# A nanobody against a pyruvate:ferredoxin oxidoreductase beta subunit

A leucine just short of the target chain's end sat at the centre of this site, surrounded by hydrophobic binder side chains. The target was the beta subunit, possibly a single domain, of a gammaproteobacterial pyruvate:ferredoxin oxidoreductase or related 2-oxoacid enzyme. Every structure and binding effect described here was computed, not measured.

Target sequence: MILNVHAGEQTYSIDVPEHLLDEAEEFFSRMDEDMSRGYQMSRTWVDNPDVYMRCQIVADKLLTALESHNESLGVMMSAYLLKRMPGIRTVHLNLEGDMTEHDFDLA

Starting nanobody, numbered sequentially along its chain: QVQLVESGGGMVQPGGSLRLSCAASGFFLSLFDNSWVRRAPGKGPEWVSTISRTDGSTSYADSVKGRFTISRDNAKNTLYLQMNSLKPEDTALYYCATRLRIDGEKNDHWGQGTQVTVSS

This is the structural model for those sequences.
């Protein structure tokens, strides 16, 4: 499966093995549980991020993975987005330090 | 493919009730705020009600408060509008609407609508 990533003028395509979406479900659920205890989203503490906000948190982790050239983390974060937001085609990353401005195109 | 399909409209007498449904496919309704919007003959779109993605909190236009109830069944991926105490001025084409980004453009997305006609 392909996730397109827009970061400023840069465009990336991340190829995610389709089997990973189901095989990593326990890891995704652990991430959801961790975020449900509260998360600092940029300047705002969010007590229990909803699914859309959790996708923004994970998109921010994807941005970090791309900046640090961590391919395996990038694939795993992309798999989360493909699993939790069916129909997603593109993630638009905010590069100005505000994860609440990350957004998503649907197919 | 993203799709919204409204249903449940019809003709009803004043004081009657109807329940509208909106089935979504290609995305989860629960990821977004969802709204009902109506268009009466010869008028532009009028916001009716919204249900929040965050906590399921609801809001209504003053003209429908106390008579209409928005709800969402996440397991069925379906939005509802329960309409009670219907009045002739409620006659309109009703759409469910969700603000989605498709091909880089963030717009309200809606289906073909379902007609509600309230007359004696």
């Amino acid at each position: 499966m392909i996730l397109n990533v827009h970061a400023g003028e840069q465009t990336y395509s991340i190829d995610v093995p389709e089997h990973l979406l189901d095989e990593a479900e326990e890891f995704f659920s652990r991430m959801d549980e961790d975020m449900s205890r509260g998360y600092q989203m940029s300047r705002t503490w969010v007590d229990n991020p909803d699914v859309y906000m959790r996708c923004q948190i994970v998109a921010d982790k994807l941005l970090t993975a791309l900046e640090s050239h961590n391919e395996s983390l990038g694939v795993m974060m992309s798999a989360y987005l493909l699993k939790r937001m069916p129909g997603i085609r593109t993630v638009h990353l905010n590069l100005e330090g505000d994860m609440t401005e990350h957004d998503f195109d649907l197919a | 493919q993203v799709q919204l399909v409204e249903s449940g409209g019809g003709m009803v007498q004043p004081g009657g009730s109807l329940r509208l449904s909106c089935a979504a496919s290609g995305f989860f309704l629960s990821l977004f705020d969802n709204s009902w919007v109506r268009r009466a003959p010869g008028k532009g779109p009028e916001w009716v009600s919204t249900i929040s993605r965050t906590d399921g909190s609801t809001s209504y236009a003053d003209s429908v408060k106390g008579r209409f109830t928005i709800s969402r069944d996440n397991a069925k991926n379906t939005l509802y509008l329960q309409m009670n105490s219907l009045k002739p001025e409620d006659t309109a084409l009703y759409y469910c609407a969700t603000r989605l980004r498709i091909d880089g453009e963030k717009n309200d997305h809606w289906g073909q609508g379902t007609q509600v006609t309230v007359s004696s």

That leucine, target Leu106, touched binder Val2, Phe27, Phe32 and Leu100. The binder's CDR3 ran beside target strand residues Asp103 to Asp105, CDR1 reached target Val51, Met85 and Pro86, and CDR2 met target Asp50 and Tyr52. Each step was compared with the working design, the best so far.

Step 1. Phe28Trp+Leu31Val+Arg53His changed CDR1 and CDR2. Phe28 had rested on target Pro86, Leu31 on Val51 and Met85, and Arg53 on Tyr52 and its salt-bridge partner Asp50. The variant was predicted to bind far more weakly and was dropped. No reliable pose emerged, though shortening Leu31 and removing the arginine's charge were plausible costs.

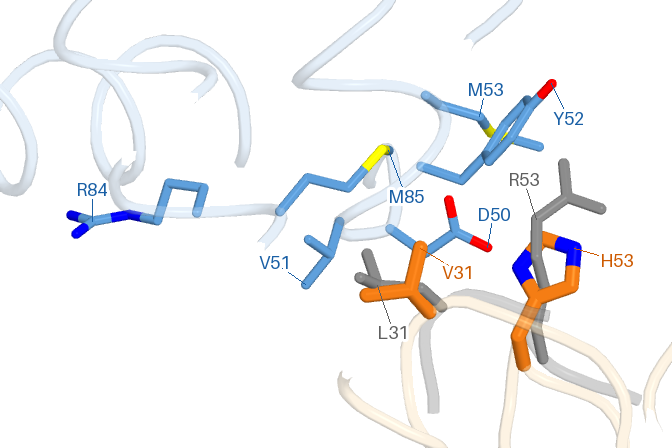
Leu31Val and Arg53His near target Asp50, Val51, Tyr52 and Met85, with old side chains gray, new ones orange and target residues blue. Here and below, any dashes link polar atoms that lie close in one sampled model; the description keeps to bonds found in a majority of the models.

Step 2. Leu31Trp+Gly104Asn enlarged the leucine on target Val51 and Met85 and replaced a CDR3 glycine whose backbone hydrogen-bonded to target Asp105. A large predicted loss followed, and the binder could not be placed with confidence. Tryptophan may have been too bulky, or the loop may have needed glycine's backbone freedom.

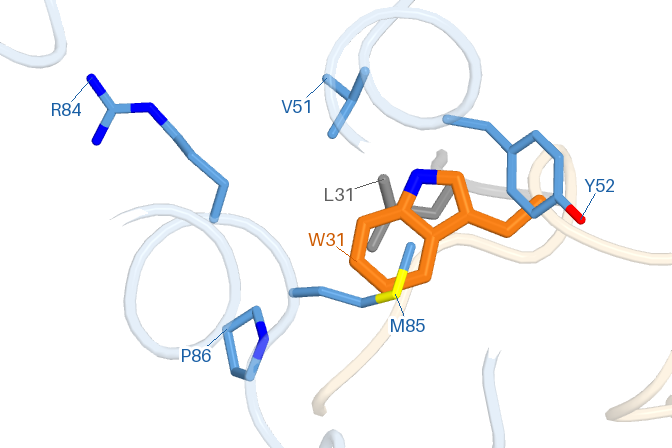
Leu31Trp beside target Val51, Tyr52 and Met85.

Step 3. Phe27Leu+Phe28Tyr altered neighbouring CDR1 rings that lay against target Leu106 and Pro86, respectively. This design was predicted to bind much worse. Its contacts were uncertain, but leucine at 27 might have covered target Leu106 less fully than a broad ring.

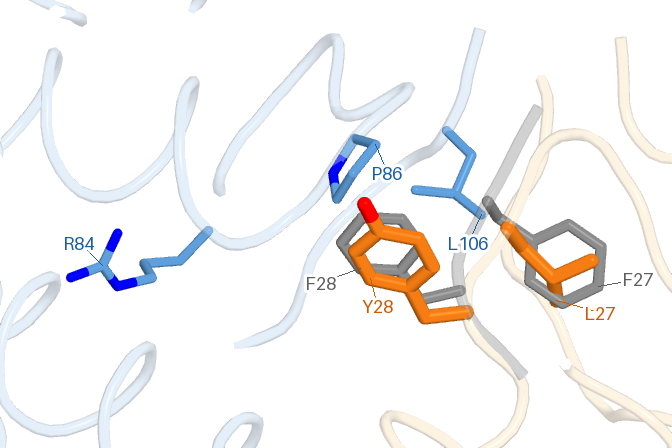
Phe27Leu and Phe28Tyr with target Arg84, Pro86 and Leu106.

Step 4. Leu100Met+Arg101Lys+Ile102Val made conservative swaps in CDR3. Leu100 had touched target Leu106, while Ile102 only grazed the target's last residues. Arg101 had lain against target His92, Phe104 and Asp105, formed salt bridges with Asp103 and Asp105, and shared a backbone hydrogen bond with Leu106. Predicted binding fell sharply, leaving no dependable pose. Lysine kept the charge, so arginine's flat, hydrogen-bonding guanidinium group may have mattered, although the other swaps could have contributed.

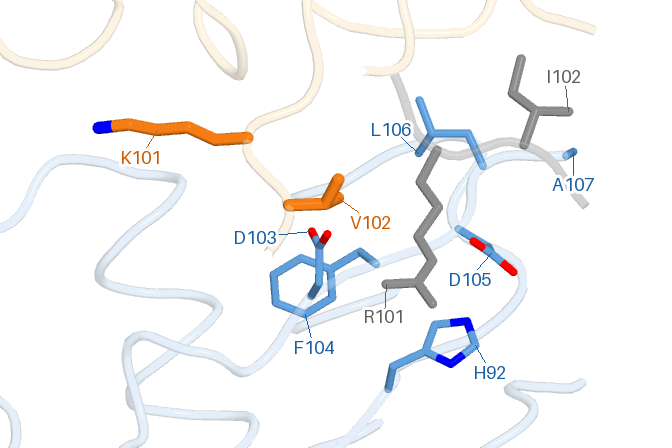
Arg101Lys and Ile102Val, overlaid on the working design's pose, with target His92 and Asp103 through Ala107.

Step 5. Phe28Ser+Arg53Phe+Arg101Tyr removed the ring on target Pro86 and put aromatics in place of the arginines paired with target Asp50, Asp103 and Asp105. The result was a large predicted loss. No trustworthy arrangement was found, but neutral rings probably made poor partners for those carboxylates.

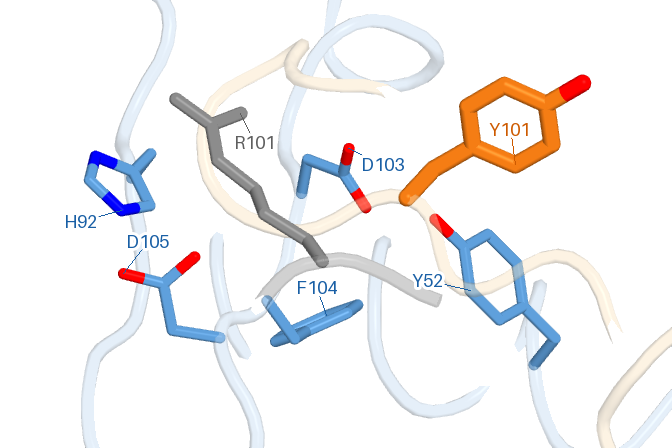
Arg101Tyr, overlaid on the working design's pose, near target His92, Asp103 and Asp105.

Step 6. Phe28Tyr+Leu100Ile+Lys106Arg changed the binder residues that met target Pro86, Leu106 and Asp103, respectively. Predicted binding was essentially unchanged, and the starting sequence remained the working design. Tyr28 and Ile100 packed against the same partners, and Arg106 kept the salt bridge, suggesting that these positions accepted close chemical relatives. The tolerance of Tyr28 here also made Phe27Leu the likelier problem in step 3.

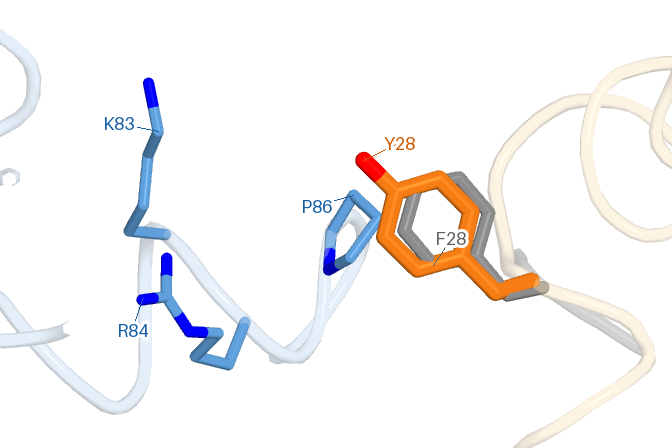
Phe28Tyr beside target Lys83, Arg84 and Pro86.

Step 7. Phe32Leu+Arg101Pro replaced the CDR1 ring spanning target Tyr52 and Leu106, along with the arginine beside the target strand. The variant was predicted to bind far worse, and its placement was unresolved. Proline, lacking both a charge and an amide hydrogen, could have disrupted the salt bridges and backbone pairing together.

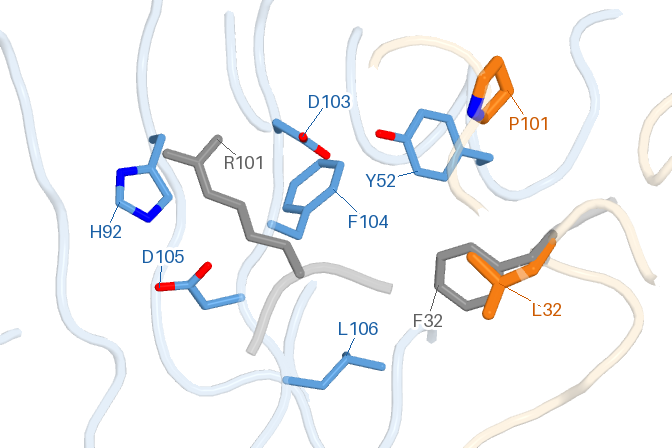
Phe32Leu and Arg101Pro, overlaid on the working design's pose, with target Tyr52, His92 and Asp103 through Leu106.

Step 8. Phe27Lys+Arg101Lys put lysines where a ring had touched target Leu106 and an arginine had bridged target Asp103 and Asp105. Much weaker binding was predicted, with no convincing pose. A charge beside the target leucine was probably unfavorable, and Lys101 may again have been an incomplete substitute.

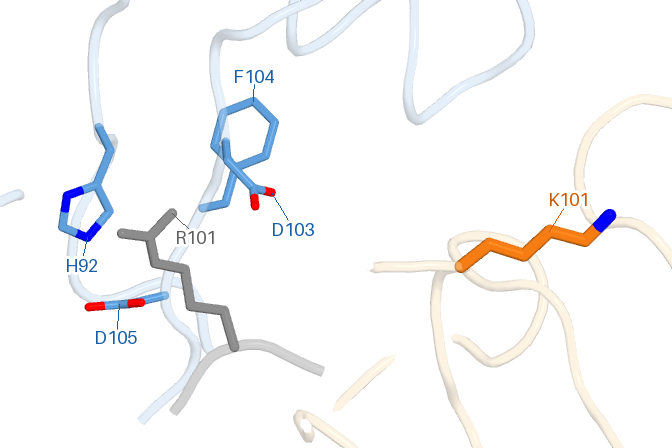
Arg101Lys, overlaid on the working design's pose, near target His92, Asp103, Phe104 and Asp105.

Step 9. Leu31Phe+Thr54Asn+Arg101Thr changed the leucine on target Val51 and Met85, the CDR2 threonine hydrogen-bonded to target Asp50, and the CDR3 arginine. The predicted loss was large. New contacts could not be assigned, but a short, neutral threonine at 101 seemed unlikely to replace arginine's reach across the strand.

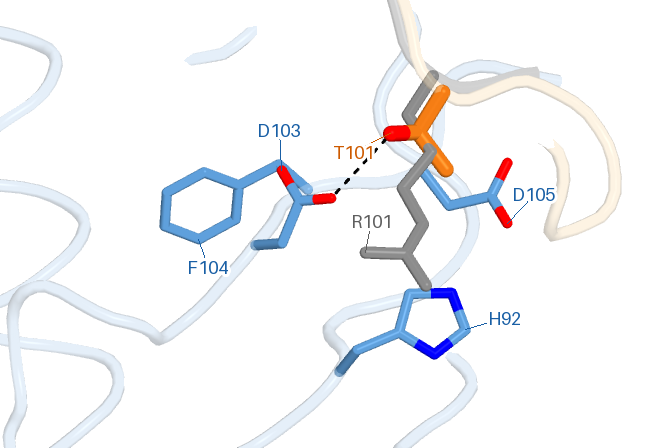
Arg101Thr with target His92, Asp103, Phe104 and Asp105.

Step 10. Phe28Gln+Arg101His+Lys106Arg replaced the ring on target Pro86 and both salt-bridge partners of target Asp103. This combination was predicted to bind much more weakly and gave no reliable complex. Since Arg106 had been tolerated in step 6, suspicion fell on the mostly uncharged His101, without excluding Gln28.

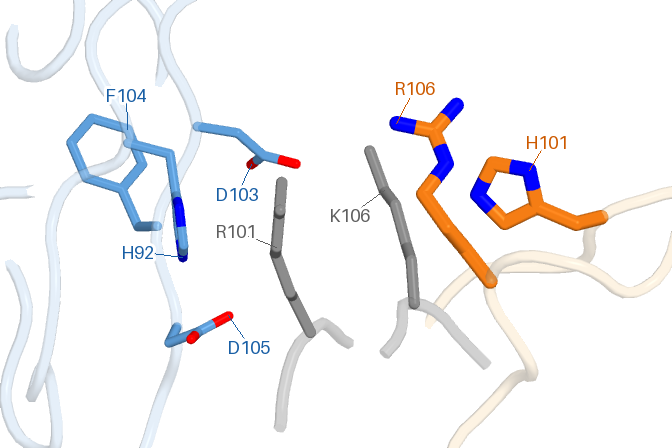
Arg101His and Lys106Arg, overlaid on the working design's pose, near target His92, Asp103 and Asp105.

Step 11. Ile102Asn+Lys106Tyr altered a CDR3 isoleucine that skimmed the target's end and the lysine paired with target Asp103. Predicted binding dropped steeply. The pose was too uncertain to interpret, though losing the positive charge at binder position 106 offered one explanation.

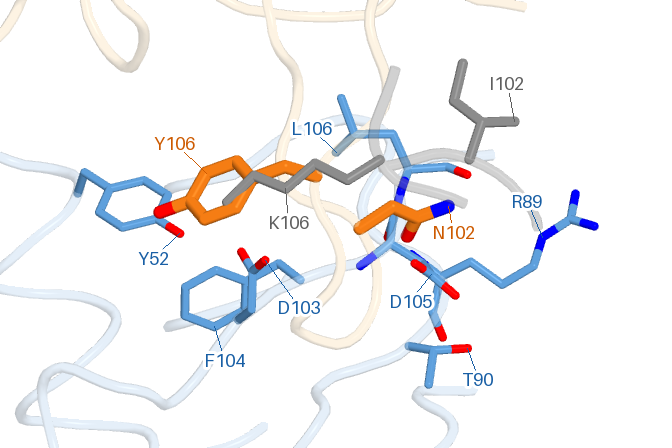
Ile102Asn and Lys106Tyr, overlaid on the working design's pose, with target Arg89 and Asp103 through Leu106.

Step 12. Leu31Ala+Arg101Asn+Asp103Met trimmed the leucine on target Val51 and Met85, shortened the strand-contacting arginine, and replaced the binder's own Asp103, which only brushed target Arg89, Asp105 and Leu106. The design was predicted to bind far worse and could not be positioned reliably. Lost packing at 31 and lost charge at 101 were both plausible causes.

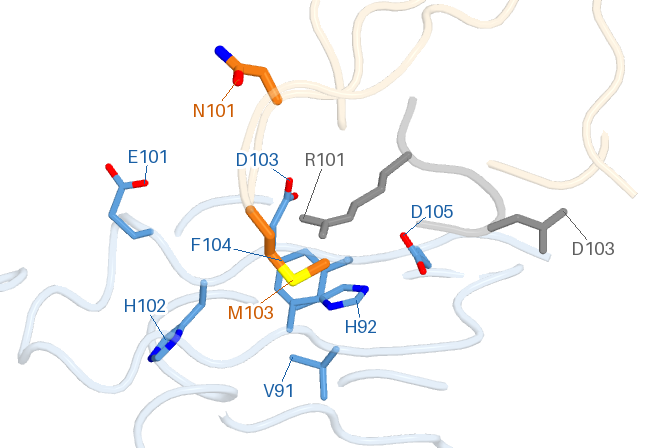
Binder Arg101Asn and Asp103Met, overlaid on the working design's pose, near target His92 and Glu101 through Asp105.

Step 13. Phe28Ala+Leu31Phe+Leu100Ile reshaped the hydrophobic contacts with target Pro86, Val51, Met85 and Leu106. It brought a predicted loss, though a smaller one than the earlier losses. The geometry was again doubtful. Ile100 had been tolerated before, which pointed toward crowding by Phe31 or the change at 28.

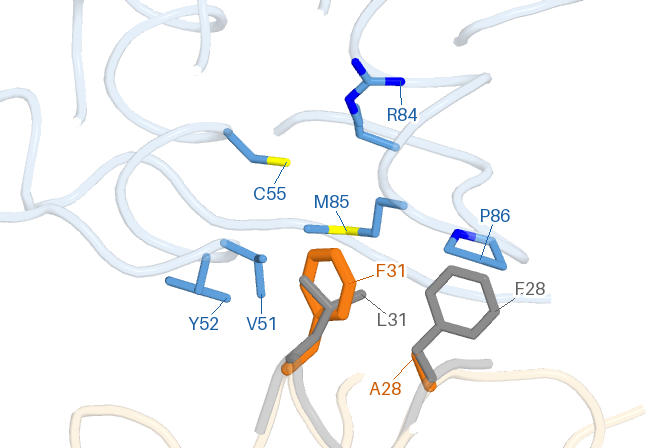
Phe28Ala and Leu31Phe near target Val51, Met85 and Pro86.

Step 14. Phe27Arg+Ile102Val exchanged the ring on target Leu106 for a charged side chain and shortened the lightly contacting CDR3 isoleucine. The variant was predicted to bind far more weakly, so the starting sequence stayed in place. No dependable pose resulted, but the outcome fitted a preference for phenylalanine at 27, with Val102 a possible contributor.

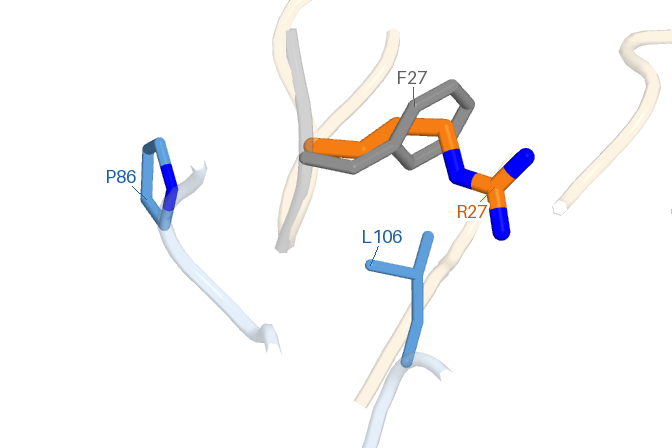
Phe27Arg, overlaid on the working design's pose, beside target Pro86 and Leu106.

Step 15. Phe28Asp+Thr54Ser+Asp103Tyr changed the ring on target Pro86, the hydroxyl-bearing partner of target Asp50, and the binder aspartate lying loosely near target Arg89, Asp105 and Leu106. This variant was predicted to bind more tightly and became the working design. Tyr103 made a backbone hydrogen bond to target Asp105 and packed against Ala107, while Ser54 kept the bond to Asp50. Asp28 scarcely reached Pro86, binder Phe32 lost its packing on Tyr52 and Leu106, and Arg101 lost its salt bridge to Asp105. The new contacts at 103, and removal of a negative charge beside an acidic strand, may have outweighed those losses, although no swap was tested alone.

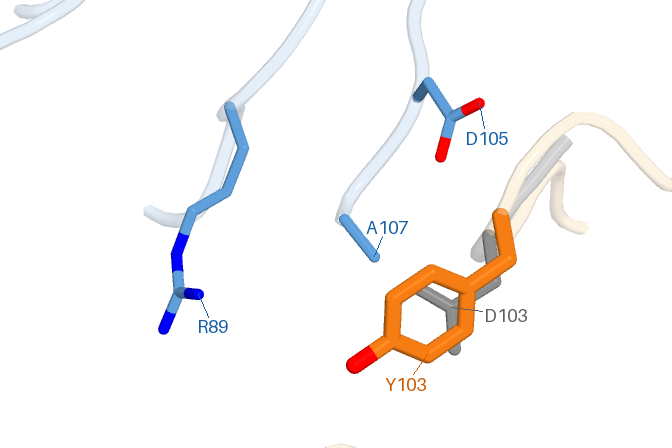
Binder Asp103Tyr with target Arg89, Asp105 and Ala107.

Step 16. Ile102Thr+Tyr103His replaced the isoleucine that grazed target Asp105 through Ala107 and the new tyrosine on Asp105 and Ala107. A further predicted gain followed, and both swaps were kept. Thr102 now packed against target Ala107. His103 retained the tyrosine's contacts and added a backbone-to-backbone hydrogen bond with Ala107, and binder Phe32 regained Tyr52 and Leu106. Together, the smaller side chains may have let CDR3 settle closer along the target's end.

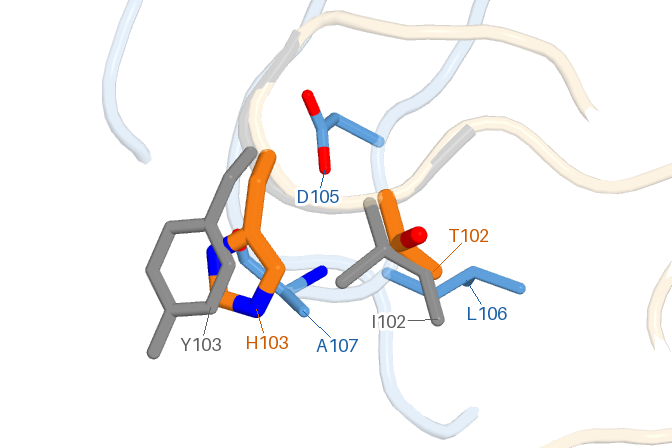
Ile102Thr and Tyr103His beside target Asp105, Leu106 and Ala107.

The best design came from step 16 and carried Phe28Asp+Thr54Ser+Ile102Thr+Asp103His relative to the start. It was predicted to bind far better than the starting nanobody, with moderate confidence in the modelled interface.

Final sequence: QVQLVESGGGMVQPGGSLRLSCAASGFDLSLFDNSWVRRAPGKGPEWVSTISRSDGSTSYADSVKGRFTISRDNAKNTLYLQMNSLKPEDTALYYCATRLRTHGEKNDHWGQGTQVTVSS

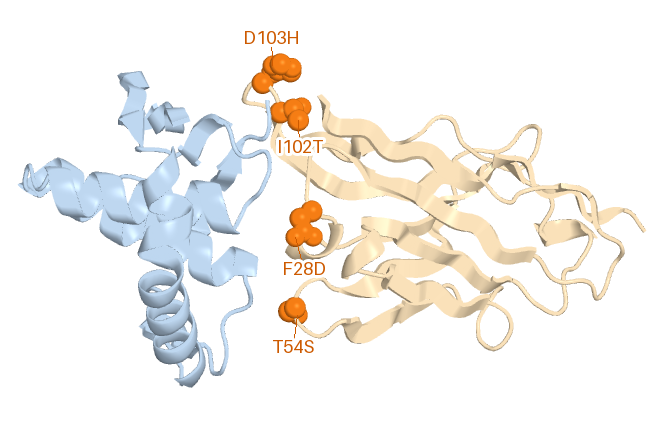
The final complex, with the target pale blue, the binder pale orange and side chains that differ from the start as orange spheres.

The predictions favored a binder that enclosed target Leu106 with hydrophobic side chains, here Phe27, Phe32 and Leu100, and set a medium-sized Leu31 against target Val51 and Met85. They also favored positive charges opposite the target's aspartates: binder Arg53 at Asp50, and binder Arg101 and Lys106 at Asp103. Both gains came as CDR3 extended its backbone hydrogen bonding and packing along target Asp105 to Ala107, ending with threonine at binder position 102 and histidine at 103. Position 28 could do without its ring, and the Ser54 hydrogen bond was not among the final contacts.

The swaps to avoid were those that replaced binder Arg101, even with lysine, removed the Phe27 ring, resized Leu31, or neutralized binder Arg53 or Lys106. Every variant with such a change was predicted to bind worse, although each also carried other swaps, so the case was strongest where the pattern recurred most, at Arg101 and Leu31.